The target is a Tat pathway signal protein from Betaproteobacteria, possibly a single domain of it: MDVPDHPIDSENQPQENRQRARRRFIHGVGVAVPAIMTVRSPSALAAQCFAPSAAASIALLHSRLDREHLDCLGRTPGFWKNAAKPDNPNHGYWITAGGEGVLFSTVFASGFPGKTLKNVLGLGGNQNYEALGRHLAAAYLNFKIGWVPATVLSLQDLIDMWNGRAGSYSPTAGVTWNAAQIVAYLLTTMPL

The starting binder is a 126-residue nanobody: QVQLQESGGGLVAAGGSLRLSCAASGNISGLIAMGWYRQAPGKERELVASILGEFKIKYADSVKGRFTISRDNAKNTVYLAMASLKPEDTAVYYCAALDMSSFTDDYYRAEAYDYWGQGTQVTVSS

Folding the sequences together gives this model.
Amino acid sequence: MDVPDHPIDSENQPQENRQRARRRFIHGVGVAVPAIMTVRSPSALAAQCFAPSAAASIALLHSRLDREHLDCLGRTPGFWKNAAKPDNPNHGYWITAGGEGVLFSTVFASGFPGKTLKNVLGLGGNQNYEALGRHLAAAYLNFKIGWVPATVLSLQDLIDMWNGRAGSYSPTAGVTWNAAQIVAYLLTTMPL
Amino acid sequence: QVQLQESGGGLVAAGGSLRLSCAASGNISGLIAMGWYRQAPGKERELVASILGEFKIKYADSVKGRFTISRDNAKNTVYLAMASLKPEDTAVYYCAALDMSSFTDDYYRAEAYDYWGQGTQVTVSS
Repeated sequence: MDVPDHPIDSENQPQENRQRARRRFIHGVGVAVPAIMTVRSPSALAAQCFAPSAAASIALLHSRLDREHLDCLGRTPGFWKNAAKPDNPNHGYWITAGGEGVLFSTVFASGFPGKTLKNVLGLGGNQNYEALGRHLAAAYLNFKIGWVPATVLSLQDLIDMWNGRAGSYSPTAGVTWNAAQIVAYLLTTMPL
Repeated sequence: QVQLQESGGGLVAAGGSLRLSCAASGNISGLIAMGWYRQAPGKERELVASILGEFKIKYADSVKGRFTISRDNAKNTVYLAMASLKPEDTAVYYCAALDMSSFTDDYYRAEAYDYWGQGTQVTVSS
């Protein structure tokens, strides 16, 4: 059993600047940055996440094989539904992810004809795979903005999940997931 | 239209073990989360363990290392293996299940769950 679910820090990653410097400071200026502390803080919000094939294998074997993982910072359909509103404080993320005006069916073939990602995020039931649609829209936006690494969950993985939604999506040989299992997996990439 | 049936409760001495089972039947293909909750006399119902799909497990701090939740998809059954039982584990244990259409970020809270079993009594004697 690795890392608990309740770490609590909000600052971020130094490698980049530092080549140069770890630029992310904790609020409350006064103290010289203990640069090392800021380097380690942000992982408190991230979650271990695995590609679909690895997640299926871990669940199947019930073992903690030495599996590579990356941290995910994905957000839920509720976050993106609100971010899509122009007056929401997070609307900048919606714009950065390129969510405005995108039809769901442009990304996910035949999905909800005529409905934008914003429309699909607003659907409230599970008729015609509405719950899966909301979660795939959120996962797509998380992918676009880089909060979920493409090496964990690629655009093609998302497309395959939609196409196999009726019970034929196979994350790895010998395993298939239904829509509820796909949504449960997607939620593991959305700790925030 | 989901039915949950718990079994496996009973009387056990402190330090002992029990294994609870919860069989789900009915329209179960949309169930995204299942869990165990318990309620001791005079207390509120509290989370014991939950499992999201087959991927993410959460335990109450008071039971970590002693209890294990698991799921058998072929039997549509979730289990709670309880070891090193203490008198404070005495409670009615309830199985709960959540459909993906009702899922929210607060799914670990009892109020989020759509379906409940009738409960099974666990009594741990000193």

The site centers on a largely hydrophobic helical stretch of the target, Ala179 to Thr188, flanked by polar residues such as Thr76, Asn126 and Arg134. Numbering is sequential along each chain, with no antibody scheme, and all substitutions are in the binder. Structures and outcomes alike are computed, so effects on binding are informed guesses, not measurements.

Problem: What does Met100→Tyr do in CDR3?

Solution: It underperforms the starting design in silico. Tyr100 keeps methionine's contacts with target Asn126, Ala131, Ala179 and Ala180, adding a hydrogen bond to Asn126 and contact with Val183. The binder moves, though, perhaps to accommodate the rigid ring.

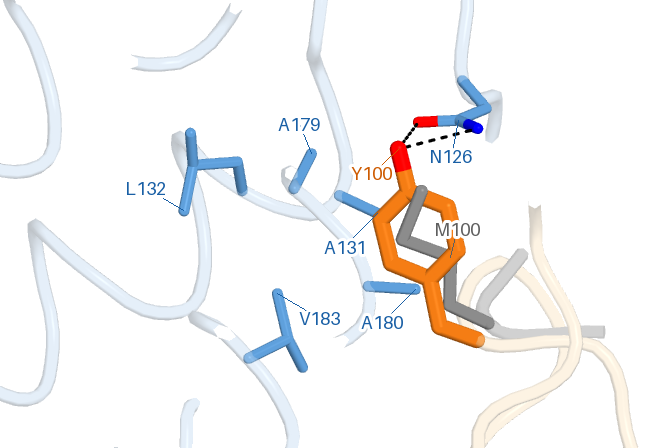
Met100→Tyr near target Asn126, Ala131 and Val183, with the old side chain gray, the new one orange and target residues blue. Here and below, any dashes link polar atoms that lie close in one sampled model; the text goes by what most predictions agree on, which may be fewer bonds.

Problem: How does Gly30→Met/Phe103→Val fare?

Solution: The pair ranks higher and becomes the best design so far. In CDR1, Met30 only grazes target Asn126 and Ala180. In CDR3, Val103 trades phenylalanine's packing against target Leu187 for light contact with Arg134, His135 and Leu187. The binder repositions, and neither substitution can be credited alone.

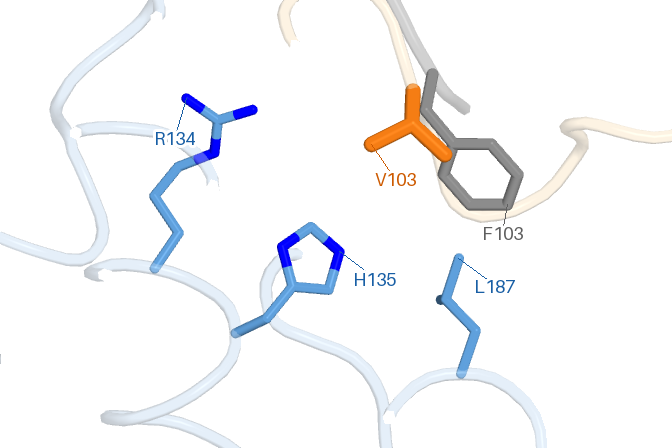
Phe103→Val beside target Arg134, His135 and Leu187.

Problem: What follows from Ile32→Arg in CDR1?

Solution: Predicted binding is much weaker, and the binder cannot be placed reliably. Ile32 rests against target Val183 and Ala184, a nonpolar patch that probably offers nothing to offset a long, charged side chain.

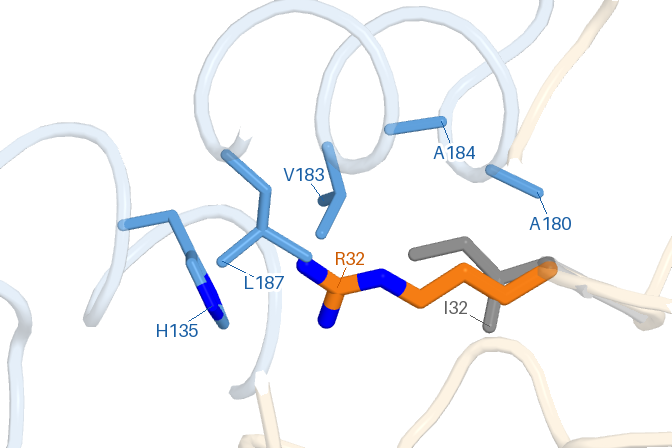
Ile32→Arg overlaid on the earlier pose, near target Val183 and Ala184.

Problem: And Met100→Ile?

Solution: This step outperforms the best design so far in silico and is kept. Ile100 holds methionine's contacts and adds target Val183. Binder Val103 gains a backbone hydrogen bond to target Arg134, while binder Ser101 loosens from target Asn126. A compact, branched hydrocarbon seems to suit this alanine-rich spot.

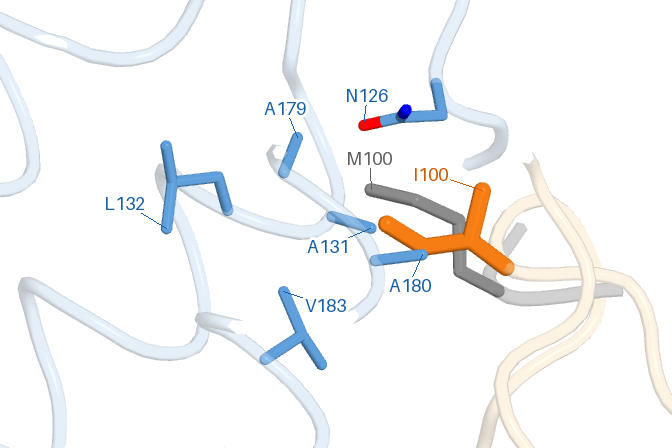
Met100→Ile among target Ala131, Ala179, Ala180 and Val183.

Problem: What happens with Leu52→Asp in CDR2?

Solution: It ranks far lower, with no dependable pose. Leu52 lies against target Ala184 and Leu187, where a carboxylate would presumably shed water without finding a polar partner.

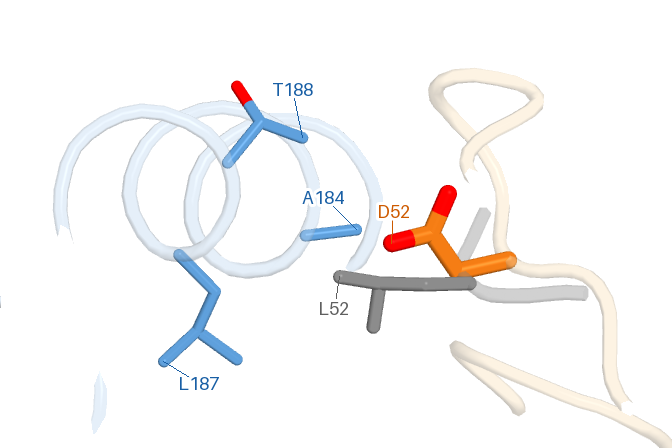
Leu52→Asp overlaid on the earlier pose, near target Ala184 and Leu187.

Problem: How does Ile100→His compare?

Solution: The variant is predicted to bind much more weakly. His100 hydrogen-bonds to target Asn126 but leaves Ala179 and Ala180. As the binder shifts, its Ser29 loses a backbone hydrogen bond to target Asn178, and its Ile32 slides from target Ala184 to Ala180. As with tyrosine, the new bond apparently cannot pay for a poorly fitting ring.

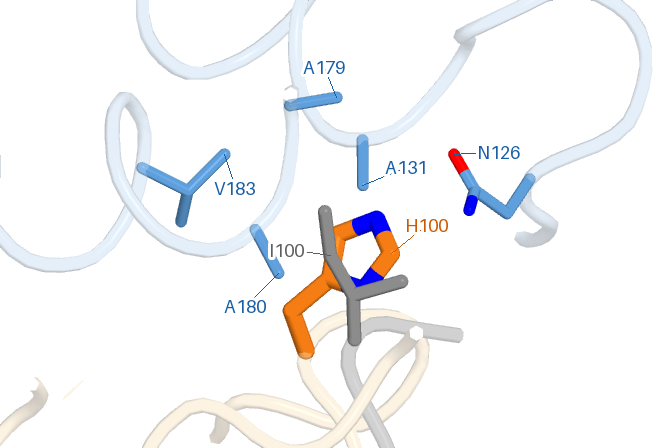
Ile100→His near target Asn126, Ala179 and Ala180.

Problem: What is the effect of Asp105→Asn in CDR3?

Solution: The design ranks lower. Asp105 hydrogen-bonds to target Thr76 and the backbone of Gly78, whereas Asn105 merely brushes Thr76 and the target's C-terminus. The binder moves, losing its backbone bonds to target Asn178 and Arg134. The charged carboxylate is probably the better hydrogen-bond acceptor here.

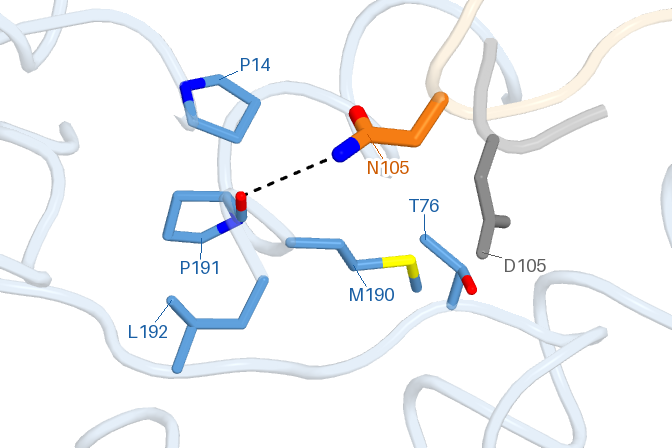
Asp105→Asn near target Thr76 and Met190 to Leu192, with the old binder overlaid on the new pose.

Problem: Where does Glu54→Gln/Ile100→Met land?

Solution: It underperforms in silico. In CDR2, Gln54 has a looser hold on target Ala59 than glutamate does. Met100 lacks isoleucine's contacts with target Asn126 and Ala131, and the backbone bond to target Arg134 goes. This fits the earlier preference for isoleucine, though Gln54 may contribute.

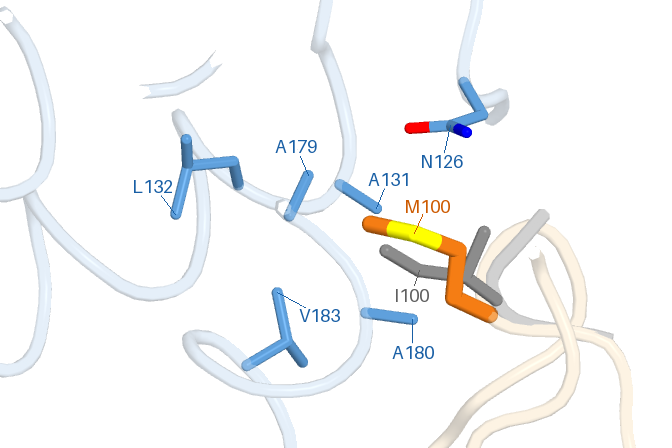
Ile100→Met near target Asn126, Ala131 and Val183.

Problem: What about Leu52→Val/Asp105→Asn?

Solution: Predicted binding weakens sharply. The shorter Val52 touches target Ala184 but no longer reaches Leu187, and Asn105 again forfeits aspartate's hydrogen bonds as the binder shifts. The drop exceeds that for Asn105 alone, suggesting that leucine's reach matters.

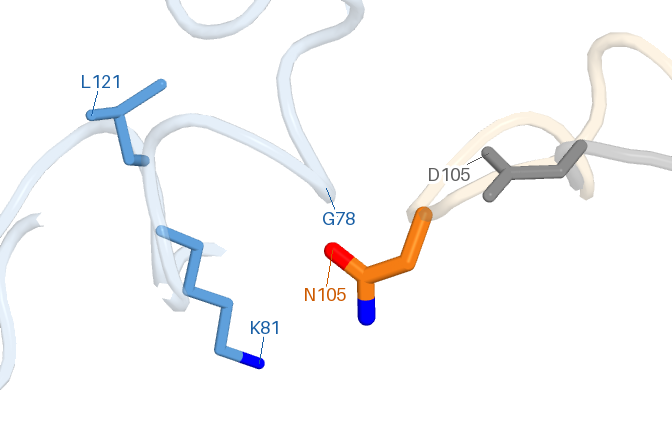
Asp105→Asn near target Gly78 and Lys81, with the old binder overlaid on the new pose.

Problem: What comes of Met30→Ser/Ala112→Asn?

Solution: The pair is predicted to bind more tightly and is carried forward. Ser30 skims target Ala180 and drops methionine's faint contact with Asn126. Position 112, in CDR3, has no lasting target contact before or after. The pose adjusts, but the contacts do not explain the gain.

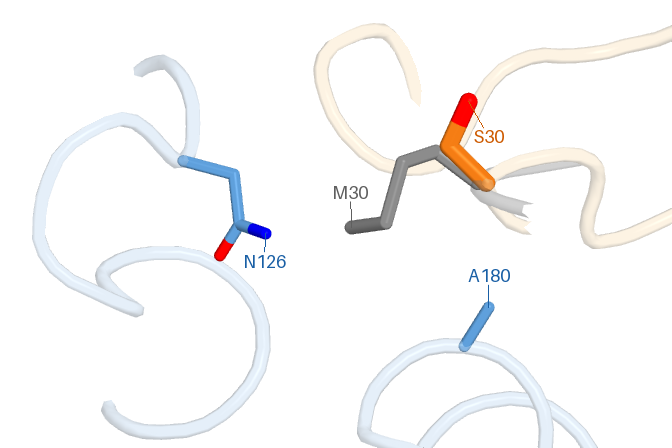
Met30→Ser near target Asn126 and Ala180.

Problem: How does Leu52→His perform?

Solution: It ranks far below the best design so far. His52 hardly meets target Ala184 and loses Leu187, while the displaced binder gives up its backbone bond to target Arg134. A flat, polar ring seems a poor replacement for leucine on this greasy surface.

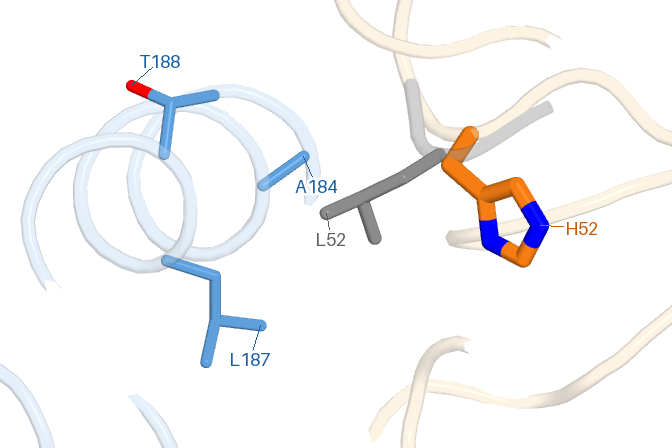
Leu52→His beside target Ala184 and Leu187.

Problem: What does Glu54→Gln/Ile100→Met do with Ser30 and Asn112 in the binder?

Solution: Again it ranks lower. Gln54 leaves target Ala59 to graze Trp177 and Gln181, and Met100 retains only target Ala179 and Ala180. In the altered pose, binder Asp105 loses its bond to target Gly78. Either substitution could be responsible.

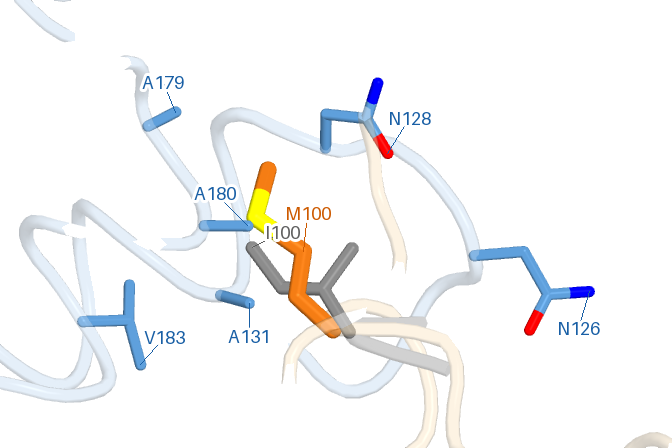
Ile100→Met near target Ala131, Ala179, Ala180 and Val183.

Problem: How about Leu31→Val/Val103→Tyr?

Solution: It underperforms heavily in silico. CDR1 position 31 stays in faint contact with target Ala180. Tyr103 leans on target Leu187 but lacks valine's backbone bond to Arg134, and binder Asp105 parts from target Thr76. The ring may push CDR3 out of place, though Val31 cannot be ruled out.

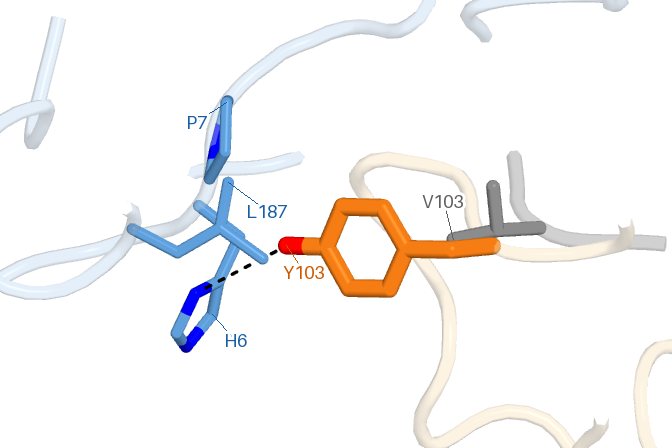
Val103→Tyr near target His6, Pro7 and Leu187, with the old binder overlaid on the new pose.

Problem: What does Gly53→Leu/Tyr59→Trp bring to CDR2?

Solution: The ranking is about level, and the pair is not kept. The binder resettles with Leu53 against target Ala180, Gln181 and Ala184, where glycine made little contact. Trp59 loses tyrosine's slight touch on target Glu68. The added packing brings no net predicted gain.

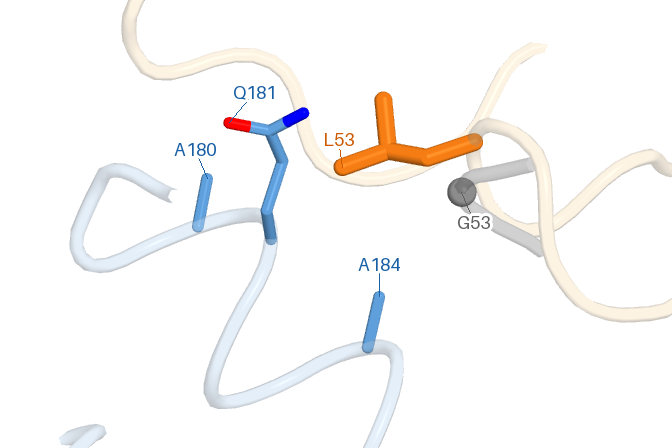
Gly53→Leu beside target Ala180, Gln181 and Ala184.

Problem: What follows from Lys56→Asn in CDR2?

Solution: The variant is predicted to bind far more weakly. Asn56 sits more firmly against target Thr188 than lysine does, but the binder shifts and its Phe55 loses target Trp177, Ala184 and Tyr185. Lys56 may therefore matter indirectly, by helping to position its aromatic neighbor.

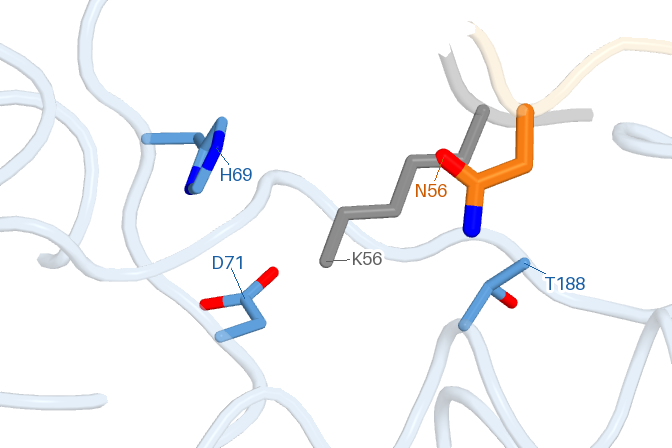
Lys56→Asn near target His69, Asp71 and Thr188.

Problem: How does Leu52→Asp fare in the current background?

Solution: Once more it ranks far lower and yields no trustworthy placement. The likely cost is the same: a charge replaces leucine's hydrophobic contact with target Ala184 and Leu187.

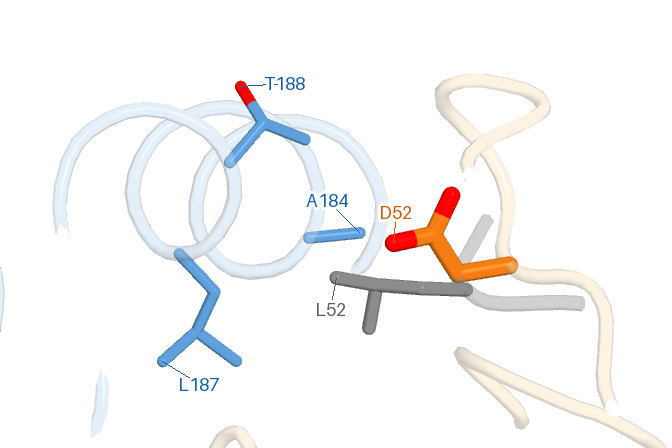
Leu52→Asp overlaid on the preceding pose, beside target Ala184, Leu187 and Thr188.

Problem: What happens with Ile57→Trp/Ser101→Tyr?

Solution: Predicted binding is weaker. In CDR3, Tyr101 presses against target Gly125 and Asn126, which serine only skims. In CDR2, Trp57 abandons isoleucine's contact with target Leu65 and just grazes Glu11 as the binder moves. That loss may outweigh the gain, but neither substitution is tested alone.

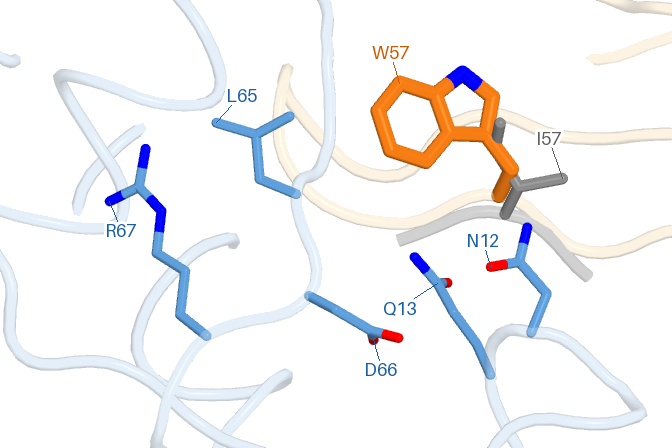
Ile57→Trp near target Asn12, Gln13 and Leu65.

Problem: And Leu31→Phe/Ser101→Thr?

Solution: This step underperforms in silico. Phe31 scarcely reaches target Ala180, like leucine, while Thr101 settles against target Asn126. The pose changes: the backbone bond to target Arg134 passes from binder Val103 to Ser102, and binder Ile100 loses target Val183. That rearrangement of CDR3 may be the cost.

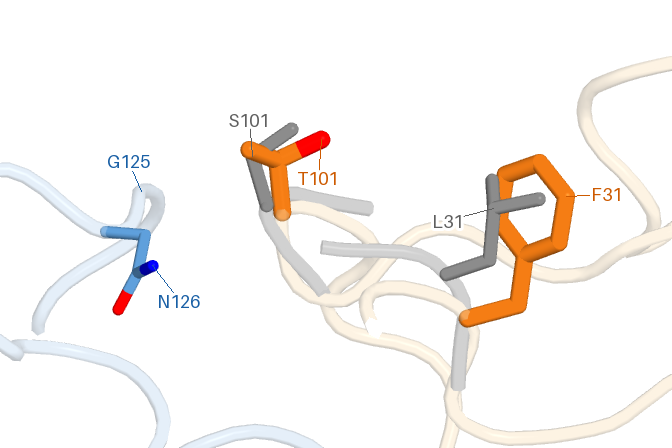
Ser101→Thr and Leu31→Phe, with target Gly125 and Asn126.

The best design overall carries Gly30→Ser/Met100→Ile/Phe103→Val/Ala112→Asn, ranks far above the start and has a confidently predicted interface: QVQLQESGGGLVAAGGSLRLSCAASGNISSLIAMGWYRQAPGKERELVASILGEFKIKYADSVKGRFTISRDNAKNTVYLAMASLKPEDTAVYYCAALDISSVTDDYYRAENYDYWGQGTQVTVSS

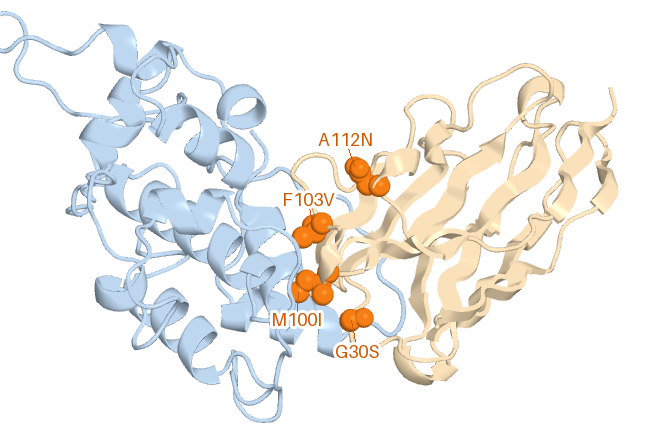
The final complex, with the target pale blue, the binder pale orange and side chains that differ from the start as orange spheres.

For this target, the predictions favor aliphatic side chains against the Ala179 to Thr188 helix: binder Ile32 on target Val183 and Ala184, Leu52 on Ala184 and Leu187, and Ile100 among Ala131, Ala179, Ala180 and Val183. Binder Phe55, apparently supported by Lys56, supplies aromatic packing against target Trp177 and Tyr185. Binder Ile51 and Ile57 cover target Leu65, Glu54 meets Ala59, and Tyr107 meets Leu187.

Around this core, the predictions favor binder Asp105 as an acceptor for target Thr76 and Gly78, along with backbone hydrogen bonds from binder Ser29 to target Asn178 and from Val103 to Arg134. They weigh against charge at binder positions 32 and 52, polar rings at 52 and 100, asparagine at 56 or 105 and, less certainly, aromatic bulk at 103. An extra contact seldom helps the prediction when it comes with the loss of these anchors.